# Fitting a nanobody to a Streptomyces I36 peptidase inhibitor

A tryptophan on a β-strand is the most distinctive residue at this site on the target, a peptidase inhibitor family I36 protein from Streptomyces. Its broad ring sits among loops rich in glycine and asparagine.

Target sequence: MKAKHLAAAAILSTIALTVGSAGTATADSPYDCTEGAACLYYNSGLNGASADDNGDNIDNYGTWKFSYTQSGAGGQNGYLQYVKNNAASISSGNDAGGYRVYYNSNYAGVYQTIGGNSWANLNSQLKNQNASGRHL

Starting nanobody: QVQLQESGGGLVEAGGSLRLSCLGSGLISSFYMVGWFRQAPGKEREFVASIRISDGSTNYADSVKGRFTISRDNAKNTVYLQMSSLKPEDTAVYYCAGLRSGGLIVWGQGTQVTVSS

Modelled complex:
């Protein structure tokens, strides 16, 4: 298992997100993925922190961070970590060919294609083992 | 703006059945997919079932196949999750979610399902 939870990062995310000190049930509002973008999520089930590609191809997920959190338990998992080797689920963009997640940078290696206007958990080859992705 | 509201949760004995409803403040037909997710205390939210609005095709998590059925009623602007043969492991808050064009996800507030043994 890759270090999906950098314990320090998870702790930092929790501290950084204790907005208002009122408790975690009313943390920051859920992030809405940009229309047409692929959004990758740190946890399965579209949970955890997310990263929004704004519709761009990303040849190296090591340059891309989970910049958004969600309300609820676990919604801060992975916040501010790099996406590379840390994504577990995805909502795809609206491309007719879908979106493809690759094991290696530069769109190389084994891959999983997610059809347009869809969501999926990444499969056992790509869950937490992902490095680039592109719109088809 | 567009909101989803779940209903139908409650306490039920193992082996029993329950139907959850997901009602939209806007048209459900404007979504590409509608689905159900669930989250038990201390666990990650997990996918349960989804229906693609364009063709009605469905997909289910392995843990619920054969026991749960997702359906929609466009006239009532509602998506349903019929749950049968319920197990204590199905205890969770159930969320309805809708996927709009290209990744915008609308989440409901959740409804509690508790399955007693």
């Amino acid at each position: 298992m890759k270090a999906k939870h950098l314990a320090a990062a998870a702790i930092l995310s929790t501290i950084a997100l204790t907005v208002g000190s009122a408790g975690t049930a009313t943390a920051d509002s859920p992030y809405d993925c940009t229309e047409g973008a692929a959004c990758l999520y740190y946890n399965s089930g579209l949970n955890g922190a997310s990263a929004d590609d704004n519709g761009d191809n990303i040849d190296n997920y090591g340059t891309w961070k989970f910049s958004y959190t969600q309300s609820g338990a676990g919604g801060q998992n992975g916040y501010l970590q790099y996406v590379k080797n840390n994504a577990a689920s995805i909502s795809s963009g609206n491309d007719a060919g879908g979106y493809r997640v690759y094991y290696n940078s530069n769109y190389a290696g084994v891959y999983q294609t997610i059809g347009g206007n869809s969501w999926a958990n990444l499969n056992s080859q790509l869950k937490n083992q992902n490095a680039s992705g592109r719109h088809l | 703006q567009v909101q989803l509201q779940e209903s139908g949760g409650g306490l039920v004995e193992a082996g029993g059945s329950l139907r959850l409803s997901c009602l939209g403040s806007g048209l459900i037909s404007s979504f590409y997919m509608v689905g159900w997710f669930r989250q038990a205390p201390g666990k990650e939210r997990e996918f349960v079932a989804s229906i693609r609005i364009s063709d009605g095709s469905t997909n289910y998590a392995d843990s619920v196949k054969g026991r749960f059925t997702i359906s929609r009623d466009n006239a009532k602007n509602t998506v349903y999750l019929q749950m049968s043969s319920l197990k204590p492991e199905d205890t969770a808050v159930y969320y309805c979610a809708g996927l709009r064009s290209g990744g915008l996800i609308v989440w409901g507030q959740g409804t509690q399902v508790t399955v007693s043994s």

Initially, binder Met33, Phe37, Ser50, Ala97 and Leu99 surround that tryptophan, target Trp119. Numbering is sequential along each chain, not by an antibody scheme. All structures and effects on binding here are computed, and none has been tested experimentally. Each trial changes the binder and is compared with the parent sequence, the best design so far.

## Trial 1: Positions 101 and 105

Methionine in place of Ser101, with asparagine in place of Ile105, scores far below the parent sequence. Both original CDR3 residues only graze the target, Ser101 near target Asn117 and Ile105 near target Leu46. The variant has no reliable pose, and such light contacts don't explain the drop.

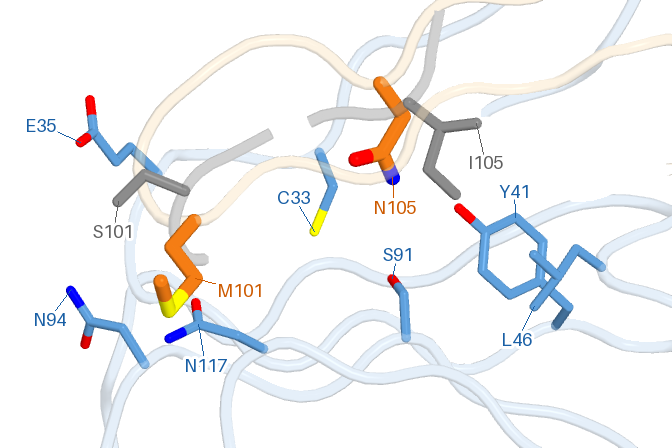
Met101 and Asn105 overlaid on the parent pose near target Glu35, Leu46 and Asn117, with old side chains gray, new ones orange and target residues blue. The close-ups each come from a single predicted structure, whose polar contacts are dashed; the text goes by what most predictions agree on, which may be fewer bonds.

## Trial 2: Positions 33 and 105

Tyrosine in place of Met33, with phenylalanine in place of Ile105, is computed to be strongly unfavorable. Met33, in CDR1, lies against target Ser118 and Trp119. Two added rings may crowd the interface, and no dependable complex emerges.

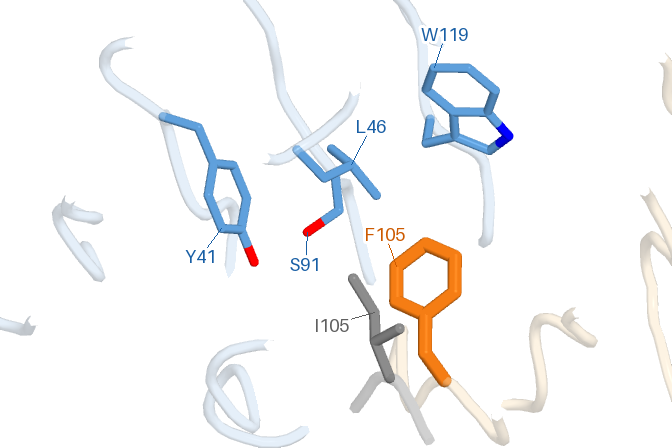
Phenylalanine in place of Ile105, near target Tyr41, Leu46 and Trp119.

## Trial 3: Positions 32 and 52

With aspartate in place of Tyr32 and tyrosine in place of Arg52, the design scores far below its parent. Tyr32 in CDR1 rests on target Asn117, which Arg52 in CDR2 brushes. The variant's placement is uncertain, perhaps reflecting lost packing or a more negative binding face.

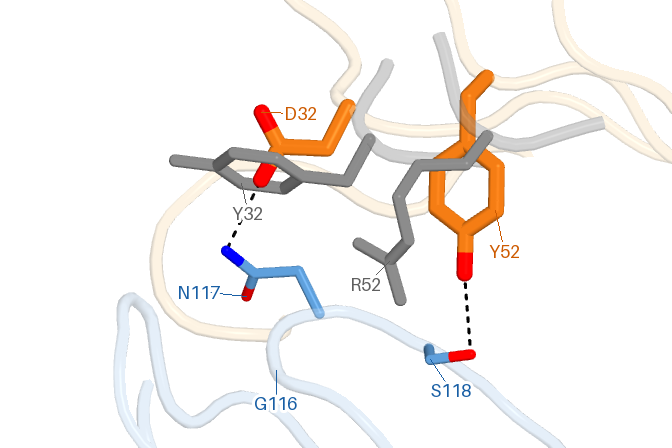
New Asp32 and Tyr52, with target Gly116, Asn117 and Ser118.

## Trial 4: Positions 98 and 102

Alanine in place of Gly98, plus leucine in place of Gly102, is computed to be unfavorable. In the parent's CDR3, Gly98 skims target Trp119, while the Gly102 backbone hydrogen-bonds to target Gly36 and Asn117. Side chains may obstruct this close approach, though the variant's pose is too uncertain to tell.

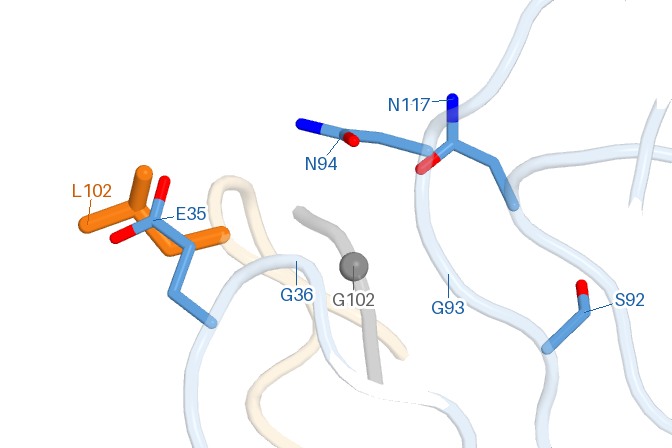
Leucine in place of Gly102, overlaid on the parent pose near target Gly36 and Asn117.

## Trial 5: Positions 102 and 103

Arginine in place of Gly102 and isoleucine in place of Gly103 together score far below the parent sequence. Gly103 lightly contacts target Cys33, Ser91 and Ser92. No convincing pose remains, possibly because two bulky residues cannot follow the turn that glycines allow.

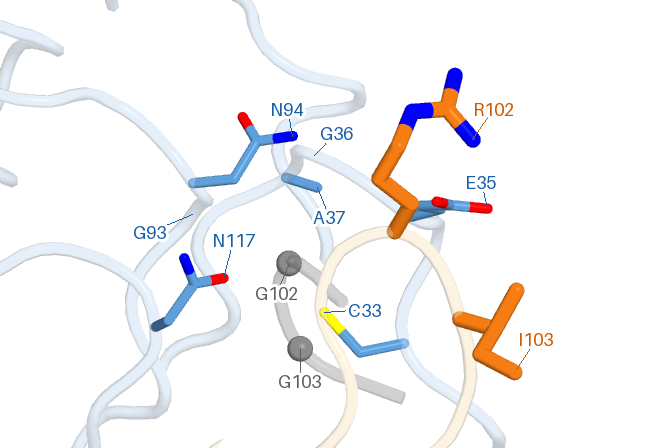
Arg102 and Ile103 overlaid on the parent pose near target Cys33, Gly36 and Asn117.

## Trial 6: Positions 52 and 105

Serine in place of Arg52, with arginine in place of Ile105, is computed to be very unfavorable. The second change puts a charge where isoleucine grazes target Tyr41 and Leu46, plausibly a poor match for those largely nonpolar neighbors. The variant cannot be placed reliably.

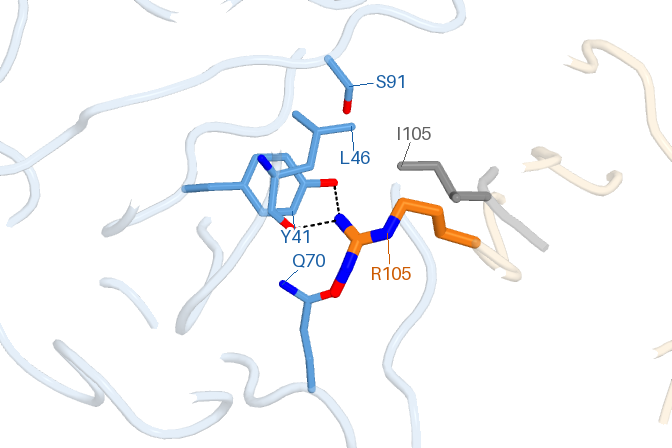
Arginine in place of Ile105, near target Tyr41, Leu46 and Gln70.

## Trial 7: Positions 98 and 104

Putting asparagine in place of Gly98 and glycine in place of Leu104 scores far below the parent sequence. This adds bulk beside target Trp119 and removes the side chain lying against target Asp32. Either could explain why no clear pose is found.

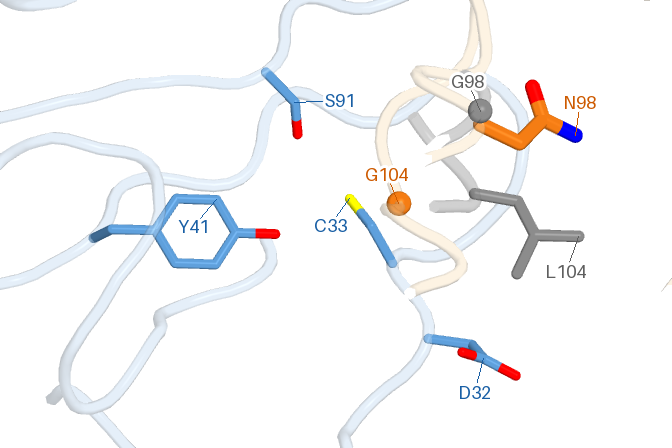
Asn98 and Gly104 overlaid on the parent pose, with target Asp32, Cys33 and Tyr41.

## Trial 8: Positions 99 and 104

Isoleucine in place of both Leu99 and Leu104 scores far above the parent sequence, and both changes carry forward. Ile99 keeps leucine's contacts with target Asn117, Ser118 and Trp119, while position 104 moves from target Asp32 to Glu35.

In the shifted pose, binder Ser101 and the Gly102 backbone gain hydrogen bonds to target Asp95, and the Gly103 backbone gains one to target Asn117. Isoleucine branches closer to the backbone and may steady CDR3 in a suitable shape, but neither change can be credited alone.

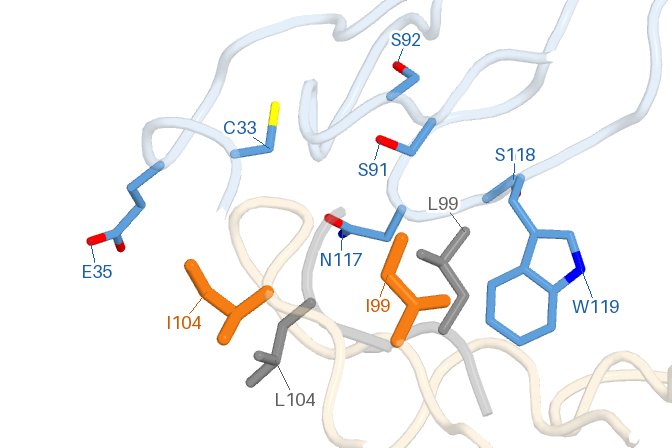
New Ile99 and Ile104, with target Glu35, Asn117, Ser118 and Trp119.

## Trial 9: Positions 97 and 103

Serine in place of both Ala97 and Gly103 is computed to be strongly unfavorable. Ala97 only brushes target Trp119, whereas the Gly103 backbone now bonds to target Asn117. Even a small side chain might disturb that turn, although there is no trustworthy pose to inspect.

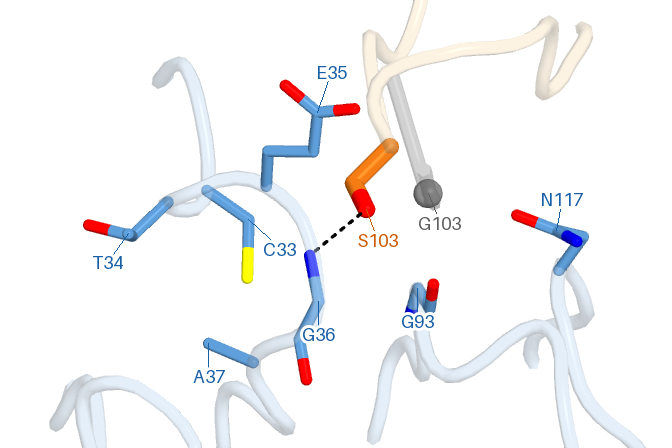
Serine in place of Gly103, near target Cys33, Gly36 and Asn117.

## Trial 10: Positions 52 and 98

With tyrosine in place of Arg52 and methionine in place of Gly98, the variant scores far below its parent. It gives up an arginine that now hydrogen-bonds to target Ser118 and may crowd CDR3 beside target Trp119. Its binding geometry is unresolved.

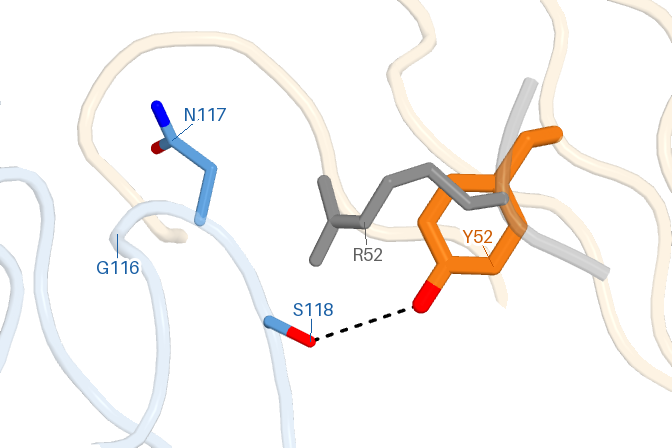
Tyrosine in place of Arg52, beside target Gly116, Asn117 and Ser118.

## Trial 11: Positions 33 and 103

Valine in place of Met33, with arginine in place of Gly103, scores far below the parent sequence. Valine has less reach toward target Ser118 and Trp119, and arginine may not fit the turn by target Asn117. No reliable pose distinguishes these explanations.

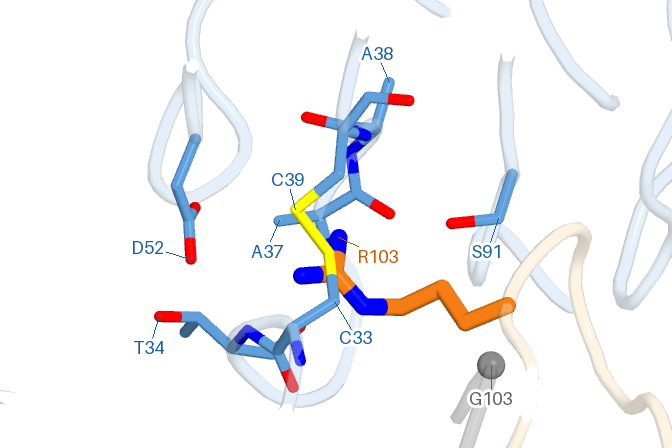
Arginine in place of Gly103, overlaid on the parent pose near target Cys33, Ala37 and Asp52.

## Trial 12: Positions 33 and 97

Isoleucine in place of Met33, with tyrosine in place of Ala97, is computed to be favorable and gives the new parent sequence. Ile33 keeps target Ser118 but releases Trp119. Tyr97, at the base of CDR3, both packs against and hydrogen-bonds to that tryptophan, plausibly taking over from methionine.

The pose adjusts, adding framework contacts with target Asn47 and Ala73. Binder Phe37 leaves target Leu46, and the hydrogen bonds from binder Arg52 and Ser101 disappear.

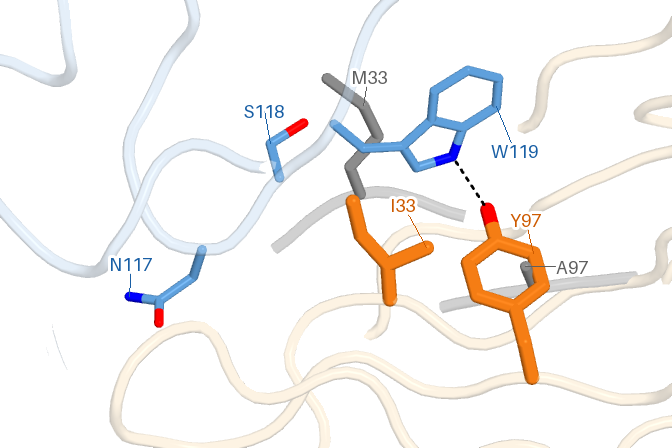
New Ile33 and Tyr97, with target Asn117, Ser118 and Trp119.

## Trial 13: Positions 32 and 101

Serine in place of Tyr32 and asparagine in place of Ser101 score above the parent sequence, and both are kept. Ser32 trades ring packing for a hydrogen bond to the backbone of target Asn117. Asn101 bonds to the same residue, which serine only grazes.

With the accompanying shift, the binder's Gly102 backbone also bonds to target Asn117, and framework Gln39 leaves target Ala73 to bond with Asp28. Compact polar groups seem to suit the target asparagine, which offers both donors and acceptors.

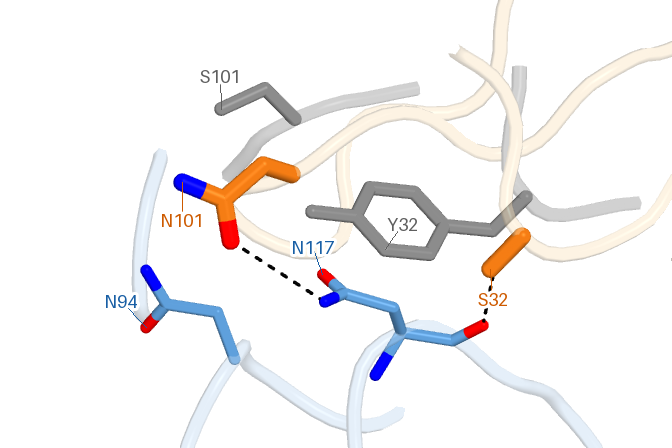
New Ser32 and Asn101, with target Asn94 and Asn117.

## Trial 14: Positions 99 and 103

Asparagine in place of Ile99, plus threonine in place of Gly103, is computed to be highly unfavorable. The side chain packed against target Asn117 and Ser118 becomes polar, and a branched residue enters the glycine turn. Either may account for the lack of a credible pose.

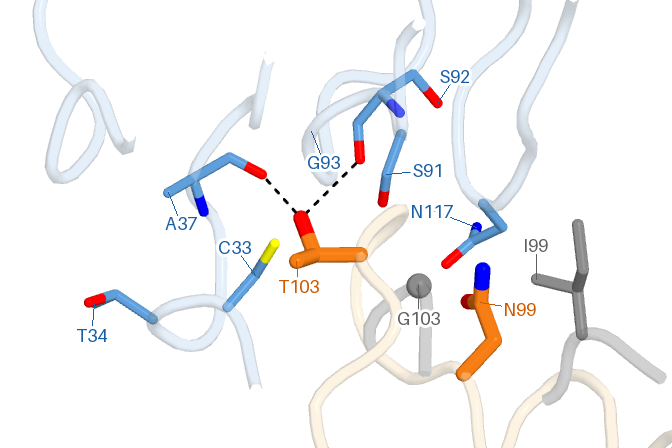
New Asn99 and Thr103, with target Cys33, Ser92 and Asn117.

## Trial 15: Positions 104 and 105

Lysine in place of Ile104, with threonine in place of Ile105, scores far below the parent sequence. Lys104 still lies against target Glu35 but approaches target Lys2, suggesting repulsion. Thr105 gains a hydrogen bond to the target Cys33 backbone, yet the shifted binder loses bonds from Gln39, Asn101 and Gly102. Those costs apparently outweigh the local gain.

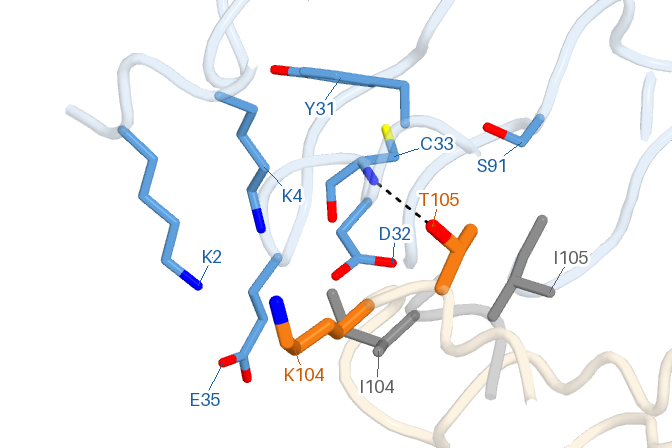
New Lys104 and Thr105, with target Lys2, Cys33 and Glu35.

## Trial 16: Positions 103 and 104

Aspartate in place of Gly103, with leucine in place of Ile104, is computed to be strongly unfavorable. Asp103 retains the backbone bond to target Asn117 and meets target Gly93, while position 104 slides from target Glu35 back to Asp32. Burying a carboxylate or losing isoleucine's shape could be responsible.

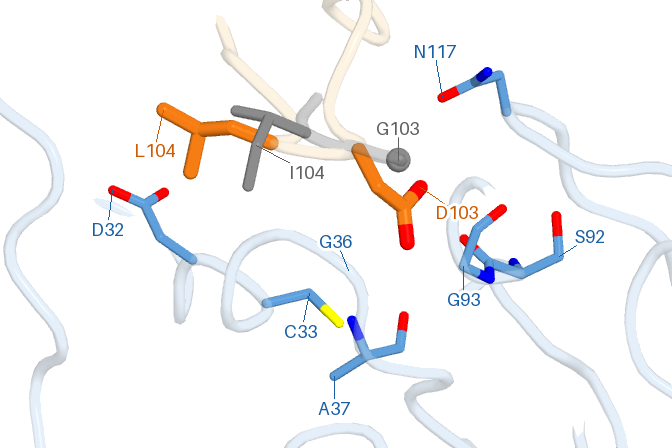
New Asp103 and Leu104, with target Asp32, Gly93 and Asn117.

## Trial 17: Positions 33 and 97

Phenylalanine in place of both Ile33 and Tyr97 scores below the parent sequence. Packing against target Ser118 and Trp119 persists, but Phe97 lacks the hydroxyl that bonds to the tryptophan. The framework gains contact with target Ala73, while binder Gln39 and Asn101 lose hydrogen bonds. The missing hydroxyl may matter, as may the larger residue at 33.

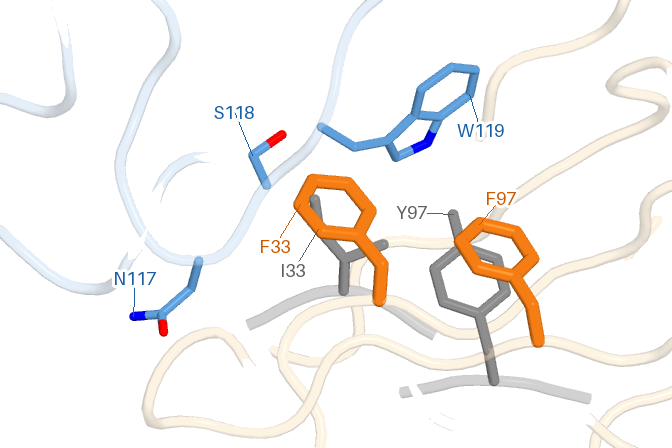
New Phe33 and Phe97, with target Asn117, Ser118 and Trp119.

## Trial 18: Positions 99 and 101

With alanine in place of Ile99 and aspartate in place of Asn101, the design scores far below its parent. Both original residues engage target Asn117, but neither replacement holds a steady contact, and binder Ser32, Ile33 and Gln39 lose interactions too. Alanine's short reach and aspartate's lack of a side-chain donor are plausible causes.

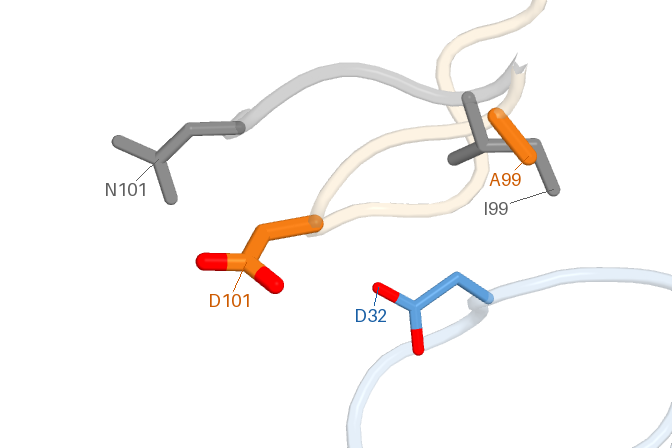
Ala99 and Asp101, with the parent binder overlaid on the new pose and target Asp32 drawn.

## What this target wants

The best design combines the changes from trials 8, 12 and 13. It scores far above the start and has a confidently predicted interface.

Final sequence: QVQLQESGGGLVEAGGSLRLSCLGSGLISSFSIVGWFRQAPGKEREFVASIRISDGSTNYADSVKGRFTISRDNAKNTVYLQMSSLKPEDTAVYYCYGIRNGGIIVWGQGTQVTVSS

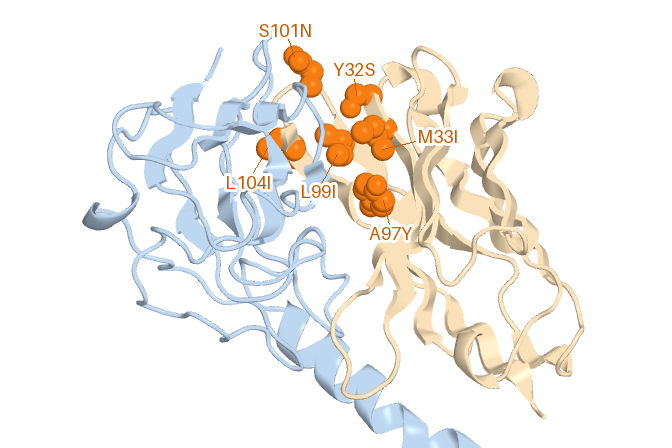
The final complex, with the target pale blue, the binder pale orange and changed side chains as orange spheres.

The predictions favor a binder built around target Asn117, Ser118 and Trp119. The tryptophan suits an aromatic partner that can hydrogen-bond, binder Tyr97, supported by framework Phe37 and Phe47. Branched hydrophobic residues, binder Ile33 and Ile99, cover target Ser118. Compact polar residues, binder Ser32 and Asn101, bond to target Asn117, as do the backbones of binder Gly102 and Gly103.

Farther out, binder Ile104 rests on target Glu35. Framework Gln39 bonds to target Asp28, and framework Arg45 to target Leu46, Asn47 and Gln70.

The predictions disfavor replacing binder glycines 98, 102 and 103, shrinking Ile99 or making it polar, and putting charge into positions 101 to 105. Every variant that changes binder Arg52 or Ile105 also scores far lower. Because all changes come in pairs, these preferences for individual positions remain inferences.